# A nanobody against a Curtobacterium Asp23/Gls24 protein

The starting design is a nanobody (VHH) that lies across a largely acidic, helical face of its target, an Asp23/Gls24 family envelope stress response protein from Curtobacterium. All structures and outcomes here are computed predictions, plausible but unverified by measurement.

Target: MSPRSPRRVRCATAVPRSLHYGVAVPSYRVTLAVGALAAGTTPDAVLPEAARLVAELTVVEAKDVQLLRGVPCAVIRYDAPSDEIAEAVAEHTVDGLAGVVEVRSAAVTRRDGARWTPVR

Starting design: QVQLQESGGGLVQAGGSLRLSCAASGTISSNYRRGWYRQAPGKERELVAGIRSNGNTRYADSVKGRFTISRDNAKNTVYLQMNSLKPEDTAVYYCAVLEIYIGPRKGIYIYWGQGTQVTVSS

Predicted structure:
Amino acid sequence: MSPRSPRRVRCATAVPRSLHYGVAVPSYRVTLAVGALAAGTTPDAVLPEAARLVAELTVVEAKDVQLLRGVPCAVIRYDAPSDEIAEAVAEHTVDGLAGVVEVRSAAVTRRDGARWTPVR
Amino acid sequence: QVQLQESGGGLVQAGGSLRLSCAASGTISSNYRRGWYRQAPGKERELVAGIRSNGNTRYADSVKGRFTISRDNAKNTVYLQMNSLKPEDTAVYYCAVLEIYIGPRKGIYIYWGQGTQVTVSS
Repeated sequence: MSPRSPRRVRCATAVPRSLHYGVAVPSYRVTLAVGALAAGTTPDAVLPEAARLVAELTVVEAKDVQLLRGVPCAVIRYDAPSDEIAEAVAEHTVDGLAGVVEVRSAAVTRRDGARWTPVR
Repeated sequence: QVQLQESGGGLVQAGGSLRLSCAASGTISSNYRRGWYRQAPGKERELVAGIRSNGNTRYADSVKGRFTISRDNAKNTVYLQMNSLKPEDTAVYYCAVLEIYIGPRKGIYIYWGQGTQVTVSS
């Protein structure tokens, strides 16, 4: 049943984004600096494959390509309950990209309000 | 359900060594990561060392060359050999198991040990 009190959801008392059931689901981002493409891989396939690999484990919130200091990066934002889980998601993604593209680095950041804090 | 028991922590002088053990009871999935994390007062918990079901290992930069993770599958146990200990290594050390599932049960499930104190005096 249904409809019951402002349990949780509610809404009600000025609940900041972070206070559903007392805690919001944390948001993370993996930034994958990409290098050489494997034979048969087109550049436009990299981001979709990275996002698919994250989606095997958790919710993908957004995906983007960014050029950071001249290096193309696949950037995937996703949910995880903790830093440890978030890092495991990133590691799974890097593993799955073997045979698709060289991953030069993988940086995981956690959303802390308006900032993205390095996890490792 | 997985249960974890750490042992091997204690007090040691700088430059010394300790070996931590983490025995697991219960069945762990074939796709797993096991590892050691640590948390010092006033700091966030950080990964120290990990080993995956395929045998690949990973280390925090601050411990590379000094710490070694290993496993004994027959005893369902992972170890952390800690050499050349520094006061900065003082923390509560936790072992963890992450089980990874793809498909209908997709997700990552994490189990923590109770923690063991490591204190390195100068």

Numbering is sequential along each chain and follows no antibody scheme. Binder R33 in CDR1 forms salt bridges with target E91 and D95, while R52 and R58 in CDR2 pair with target D95 and E87, respectively. Framework residues Y37, R45 and W112 gather around target E84. From CDR3, I100, I108 and I110 cover a hydrophobic patch of target L57, I85, A88 and V89, with I102 and K106 lying against target E56.

Each trial modifies the incumbent, the best design so far, and its replacements carry forward only if it improves on that design.

## The acidic helix and the neighboring CDR3 contacts

Trial 1. If the binder is given R33N+I110R, it is expected to bind the target worse. N33 lacks the charge that pairs with target E91 and D95, and R110 brings a charge to hydrophobic target I85. The variant has no reliable modelled placement, so either explanation is an inference from the old contacts.

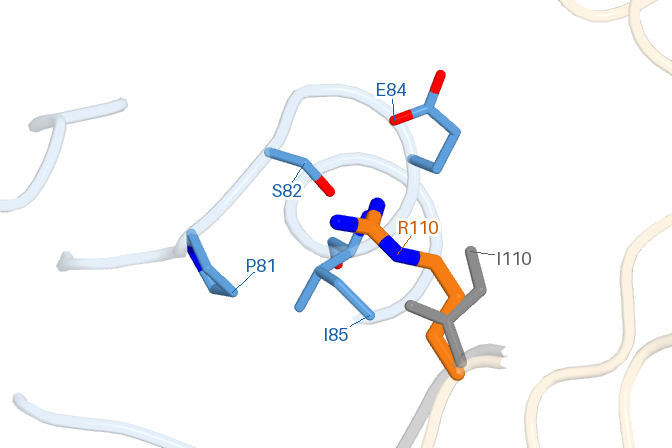
I110R beside target S82, E84 and I85, with the old side chain gray, the new one orange and target residues blue. Throughout, dashed lines are the polar contacts of just the one model drawn; the description keeps to bonds found in a majority of the models.

Trial 2. Relative to the incumbent, R33D+R58W is predicted to bind worse. Binder R33 and R58 both meet carboxylates, on target E91, D95 and E87. Aspartate would probably repel that surface, and tryptophan cannot form a salt bridge, although where either ends up is uncertain.

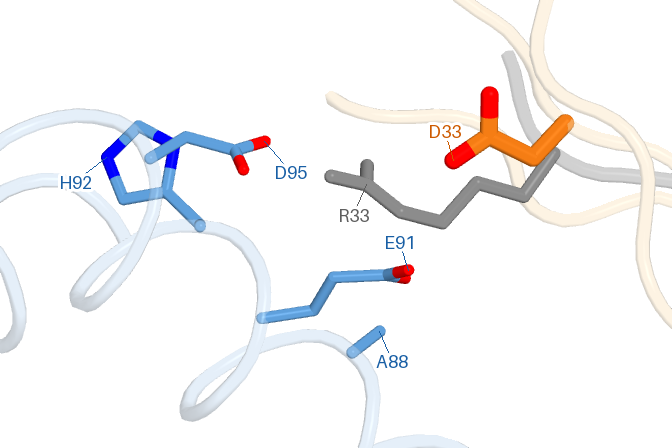
R33D near target A88, E91, H92 and D95.

Trial 3. R58N+Y101E, compared with the incumbent, is predicted to reduce affinity for the target. No dependable pose emerges. Removing binder R58 should ease repulsion from target R120, but sacrifices the bridge to target E87. Binder Y101 only grazes target E56 and L57, and a glutamate there may be repelled by E56.

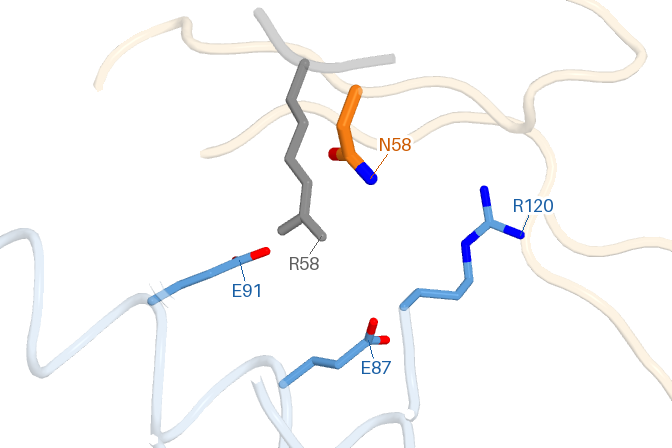
R58N near target E87, E91 and R120.

Trial 4. Given K106F, the binder is expected to bind worse. The lysine lies along target E56 and hydrogen-bonds to the backbone of target A55. A phenyl ring cannot donate that bond, a plausible cause of the decline, though the new contacts cannot be established.

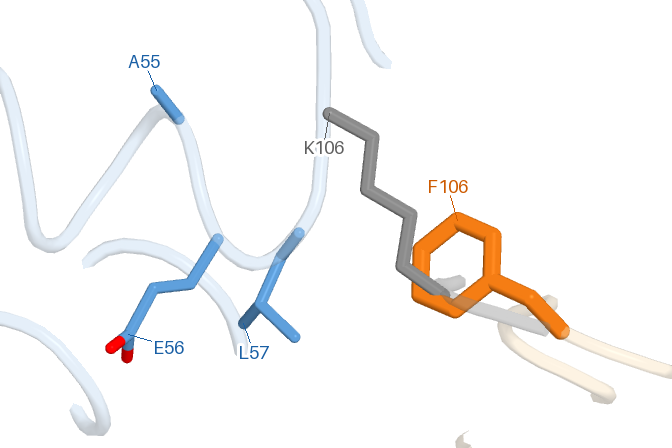
K106F beside target A55, E56 and L57.

Trial 5. Relative to the incumbent, R58H+G107F binds worse in the prediction. Histidine is shorter than arginine and mostly neutral, making it a poor partner for target E87. Binder G107 just brushes target L57, and phenylalanine could crowd the loop or restrict its backbone. With the pose unresolved, both remain possibilities.

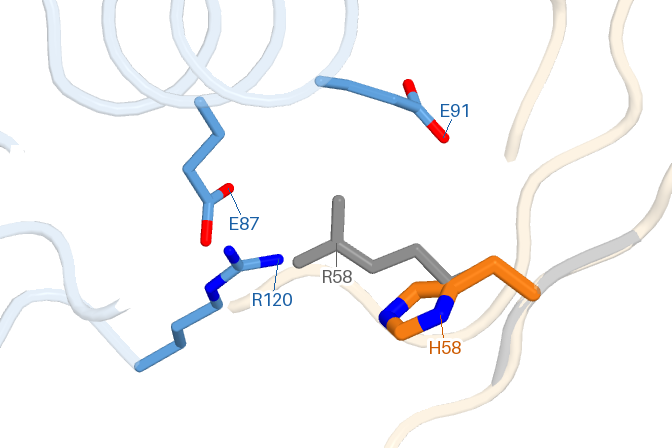
R58H near target E87, E91 and R120.

Trial 6. R33L+L98Y is predicted to lower affinity compared with the incumbent. L33 cannot keep the bridges to target E91 and D95. Binder L98 sits at the fringe of target E84, I85 and A88, where tyrosine may be too large, but no trustworthy structure is available to show this.

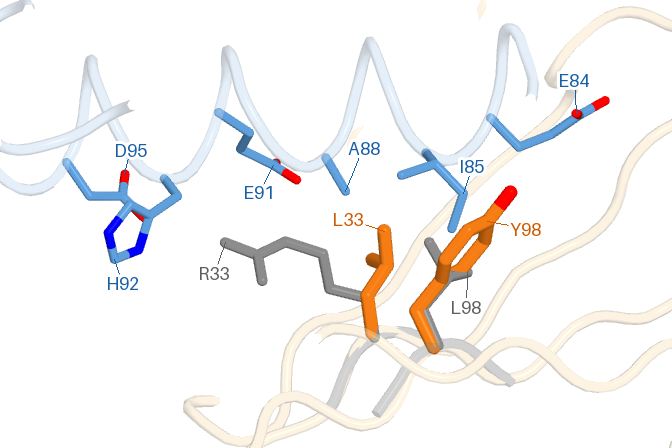
R33L+L98Y along target E84, I85, A88, E91 and D95.

Trial 7. If the binder receives R52L+K106Y, weaker binding is expected. The replacements remove the positive groups that engage target D95 and the backbone of target A55. The variant's placement is unclear, and either loss could be responsible.

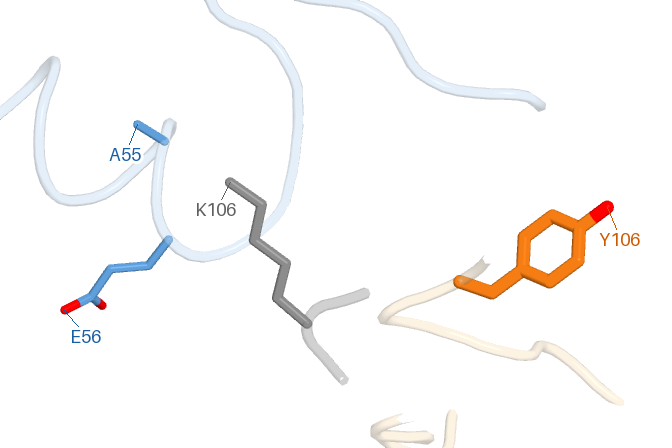
K106Y beside target A55 and E56.

Trial 8. Relative to the incumbent, K106R is predicted to bind about the same. Arginine keeps the hydrogen bond to the target's A55 backbone, adds one to its T58 backbone, and extends along E56, L57 and T58. It also approaches target R10, whose like charge may cancel the gain. The starting design remains the incumbent.

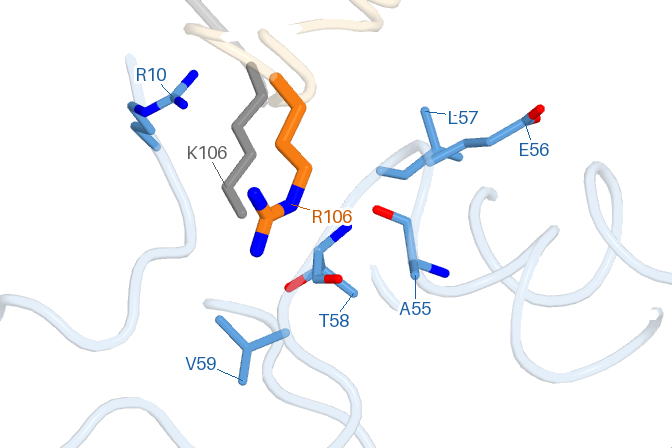
K106R among target R10, A55, E56, L57 and T58.

## Around target I85 and R10

Trial 9. R33L+I110L, compared with the incumbent, is predicted to reduce affinity. Binder position 110, which meets target I85, stays hydrophobic, whereas position 33 loses its charge opposite target E91 and D95. The lost charge seems the likelier cause, but the pose is uncertain and neither replacement is tested alone.

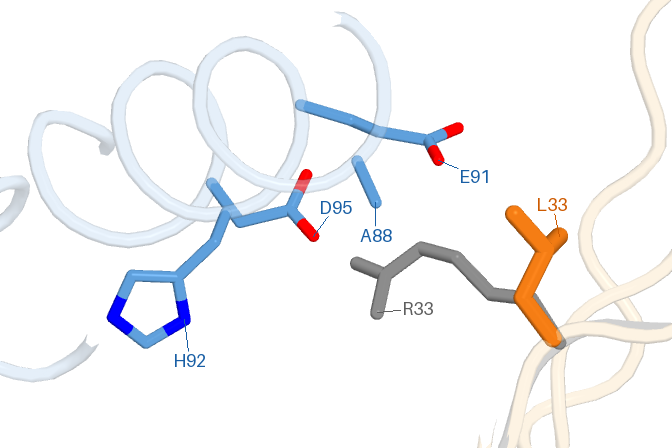
R33L near target A88, E91, H92 and D95.

Trial 10. If the binder is given Y109D+I110L, it is expected to bind the target better. Binder Y109 has no consistent partner, but D109 rests against target R10 and forms a salt bridge with it. L110 still meets target I85, and its backbone hydrogen-bonds to that of target V9. These links to the target's N-terminal segment appear to outweigh the lost contact between binder I108 and target A88. Both replacements carry forward.

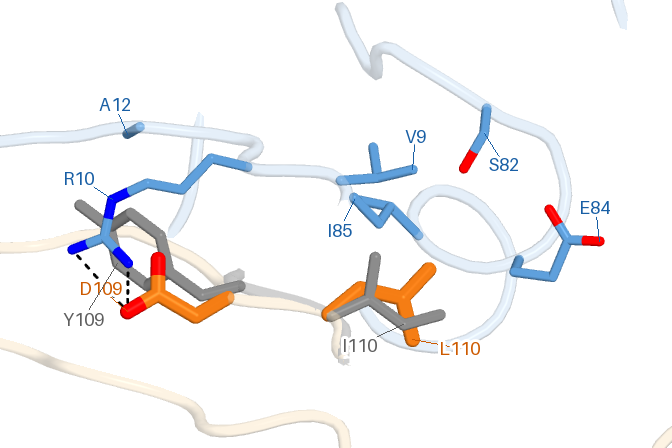
Y109D+I110L beside target V9, R10, E84 and I85.

Trial 11. Relative to the new incumbent, I108L+D109R is predicted to bind far worse. R109 would confront target R10 with a like charge in place of a salt bridge. Binder I108 touches target L57 and I85 and shares a backbone hydrogen bond with target C11, a fit that leucine might disturb. No reliable pose distinguishes these effects.

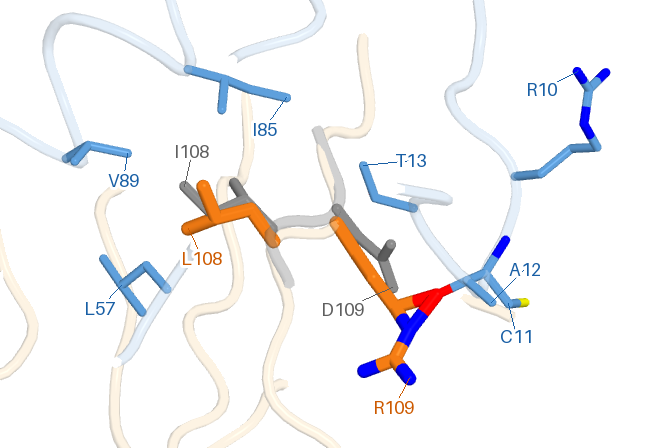
I108L+D109R among target R10, C11, L57 and I85.

## Target E91, H92 and D95

Trial 12. R52K, compared with the incumbent, is predicted to enhance affinity for the target. Like the incumbent's arginine, lysine lies against target E91 and bridges to E91 and D95, so the local contacts do not explain the gain. Elsewhere, binder I108 regains target A88, which may reflect better seating. R52K joins the incumbent.

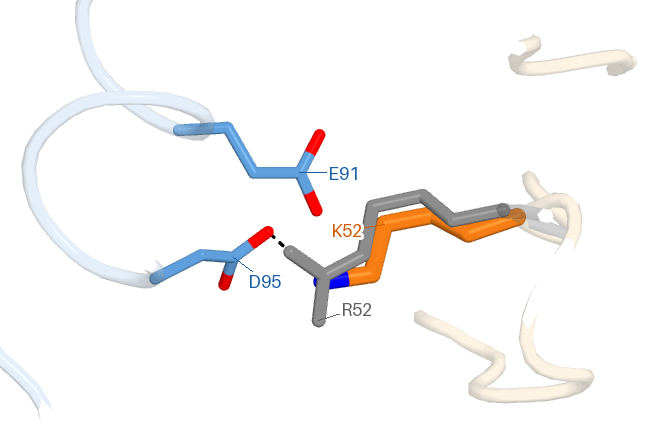
R52K opposite target E91 and D95.

Trial 13. Given I102V, the binder is expected to bind worse. Isoleucine spans target E56 and H92, whereas the shorter valine reaches only E56. Losing H92 may be the cost in this version of the loop, although that need not hold when other CDR3 residues differ.

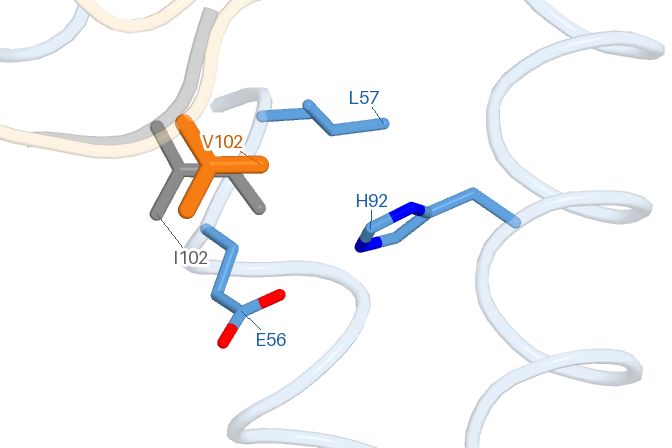
I102V beside target E56, L57 and H92.

## CDR3, the N-terminal segment and target E56

Trial 14. Relative to the incumbent, D109F+L110Y is predicted to bind far worse. Binder D109 touches target R8 and pairs with target R10, a charge pairing that phenylalanine cannot supply. Tyrosine may also be too bulky for the place L110 occupies by target V9 and I85. Both ideas rest on the old contacts, since the variant finds no convincing pose.

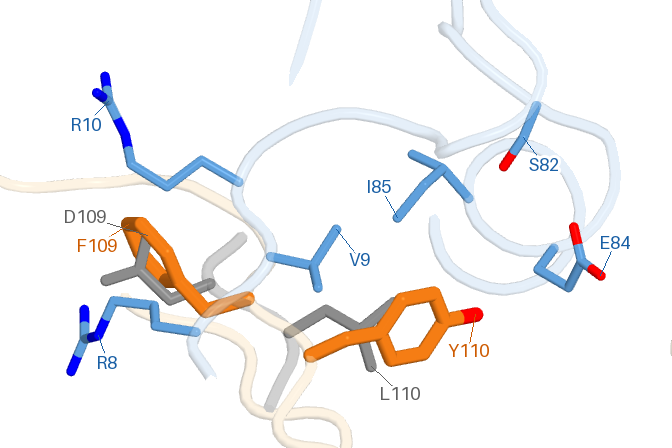
D109F+L110Y near target R8, V9, R10 and I85.

Trial 15. R33K+L110K is predicted to reduce affinity sharply compared with the incumbent. K33 keeps the charge facing target E91 but may miss arginine's geometry, while K110 puts a charge beside hydrophobic target I85. The new arrangement is uncertain, and whether K33 alone is tolerated remains open.

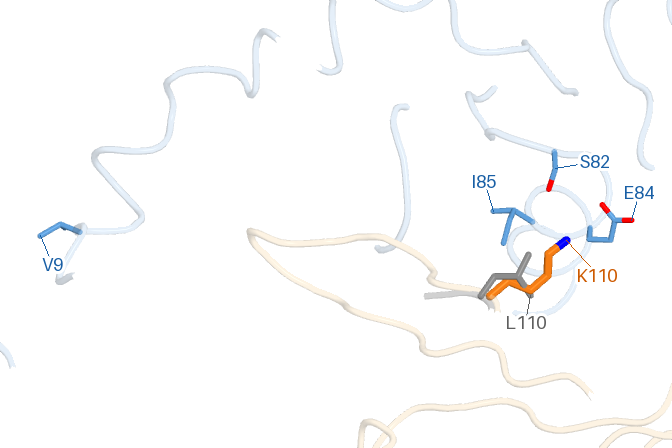
L110K beside target V9, S82, E84 and I85.

Trial 16. If the binder receives Y111N, weaker binding is expected. The tyrosine leans on target R8, whereas asparagine finds no lasting partner and the binder shifts. Binder L98 gains target A88, but I108 loses both A88 and its backbone bond to target C11, and D109 loses its bridge to target R10. The ring may therefore help position the neighboring residues.

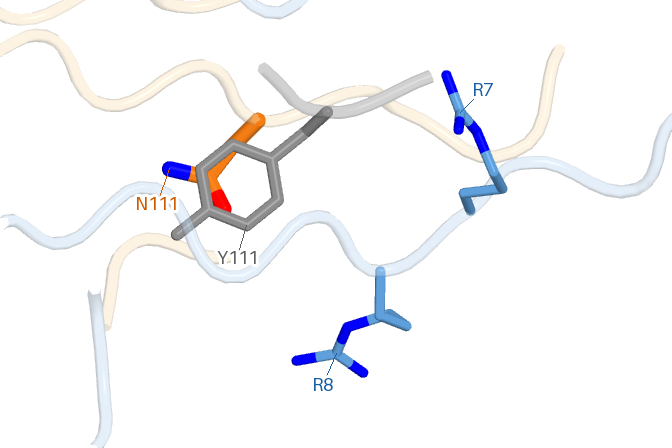
Y111N near target R7 and R8.

Trial 17. Relative to the incumbent, I102V+L110I is predicted to bind better. V102 again keeps target E56 and loses H92. The restored I110 keeps target I85 but gives up the backbone bond to target V9. Binder I108 loses its bond to target C11, and Y111 leaves target R8. In exchange, binder R45 bridges to target E84 and K106 reaches target T58. Since I102V alone fares worse, L110I makes the difference in this pairing, perhaps by settling the binder toward the acidic face. Both replacements carry forward.

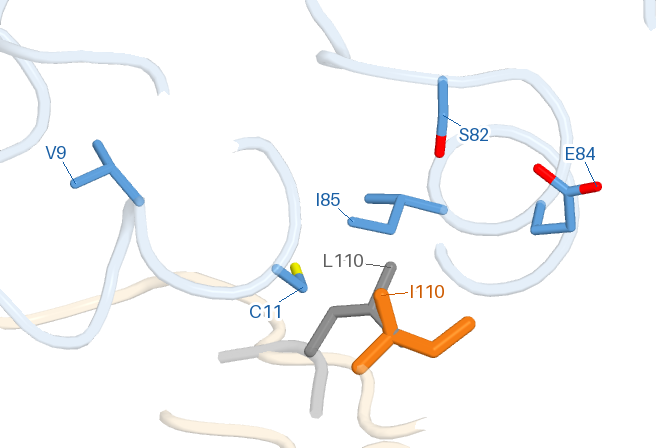
L110I among target V9, C11, E84 and I85.

Trial 18. V102N+G103K, compared with the incumbent, is predicted to reduce affinity greatly. Binder V102 rests on target E56, which G103 only skims. Asparagine gives up a nonpolar surface, and lysine, despite its complementary charge, may prevent a turn that glycine allows. The variant cannot be placed reliably enough to tell.

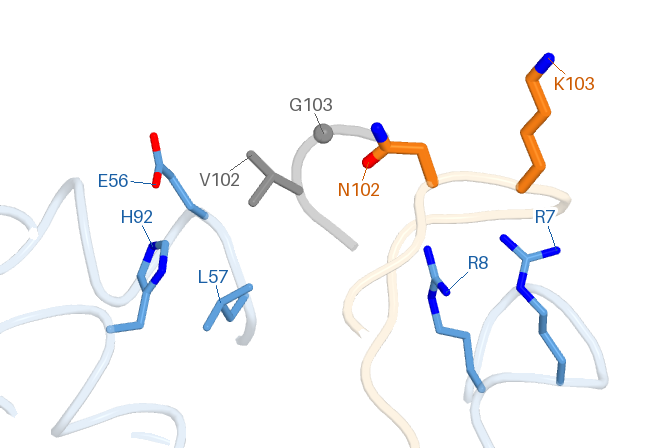
V102N+G103K near target R7, R8, E56, L57 and H92.

## The whole interface

The best design overall comes from trial 17 and differs from the start by R52K+I102V+Y109D. It is predicted to bind far better than the starting design, with a confidently modelled interface.

Final design: QVQLQESGGGLVQAGGSLRLSCAASGTISSNYRRGWYRQAPGKERELVAGIKSNGNTRYADSVKGRFTISRDNAKNTVYLQMNSLKPEDTAVYYCAVLEIYVGPRKGIDIYWGQGTQVTVSS

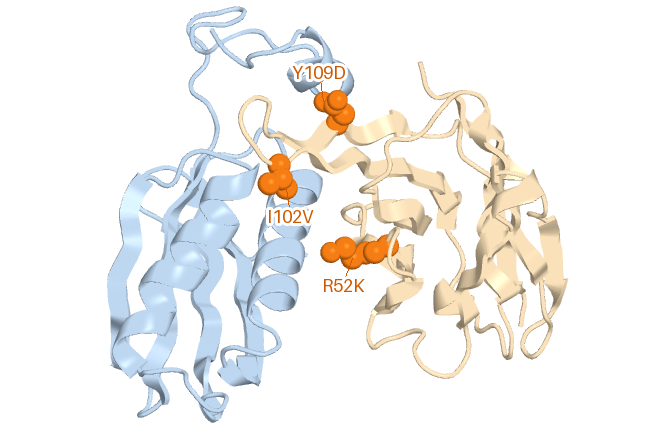
The final complex, with the target pale blue, the binder pale orange and the side chains of R52K+I102V+Y109D as orange spheres.

The predictions favor a binder that matches charge locally. Binder R33 and R58 face target E87 and E91, K52 pairs with target D95, and R45 pairs with target E84, supported by Y37 and W112. Target R10 calls for the opposite charge, supplied by binder D109. Aliphatic side chains at binder 100, 108 and 110 cover the patch formed by target L57, I85 and A88. Binder 106 suits a long hydrogen-bond donor, lysine or arginine, for the target's A55 backbone. Binder 102 and 110 are best chosen together, as V102 fares better with I110 than with L110.

The predictions disfavor phenylalanine at binder 106 and asparagine at 111. Paired replacements also argue, less directly, against removing arginine at 33 or 58, losing the acid at 109, putting a positive or aromatic side chain at 110, and making 102 and 103 polar.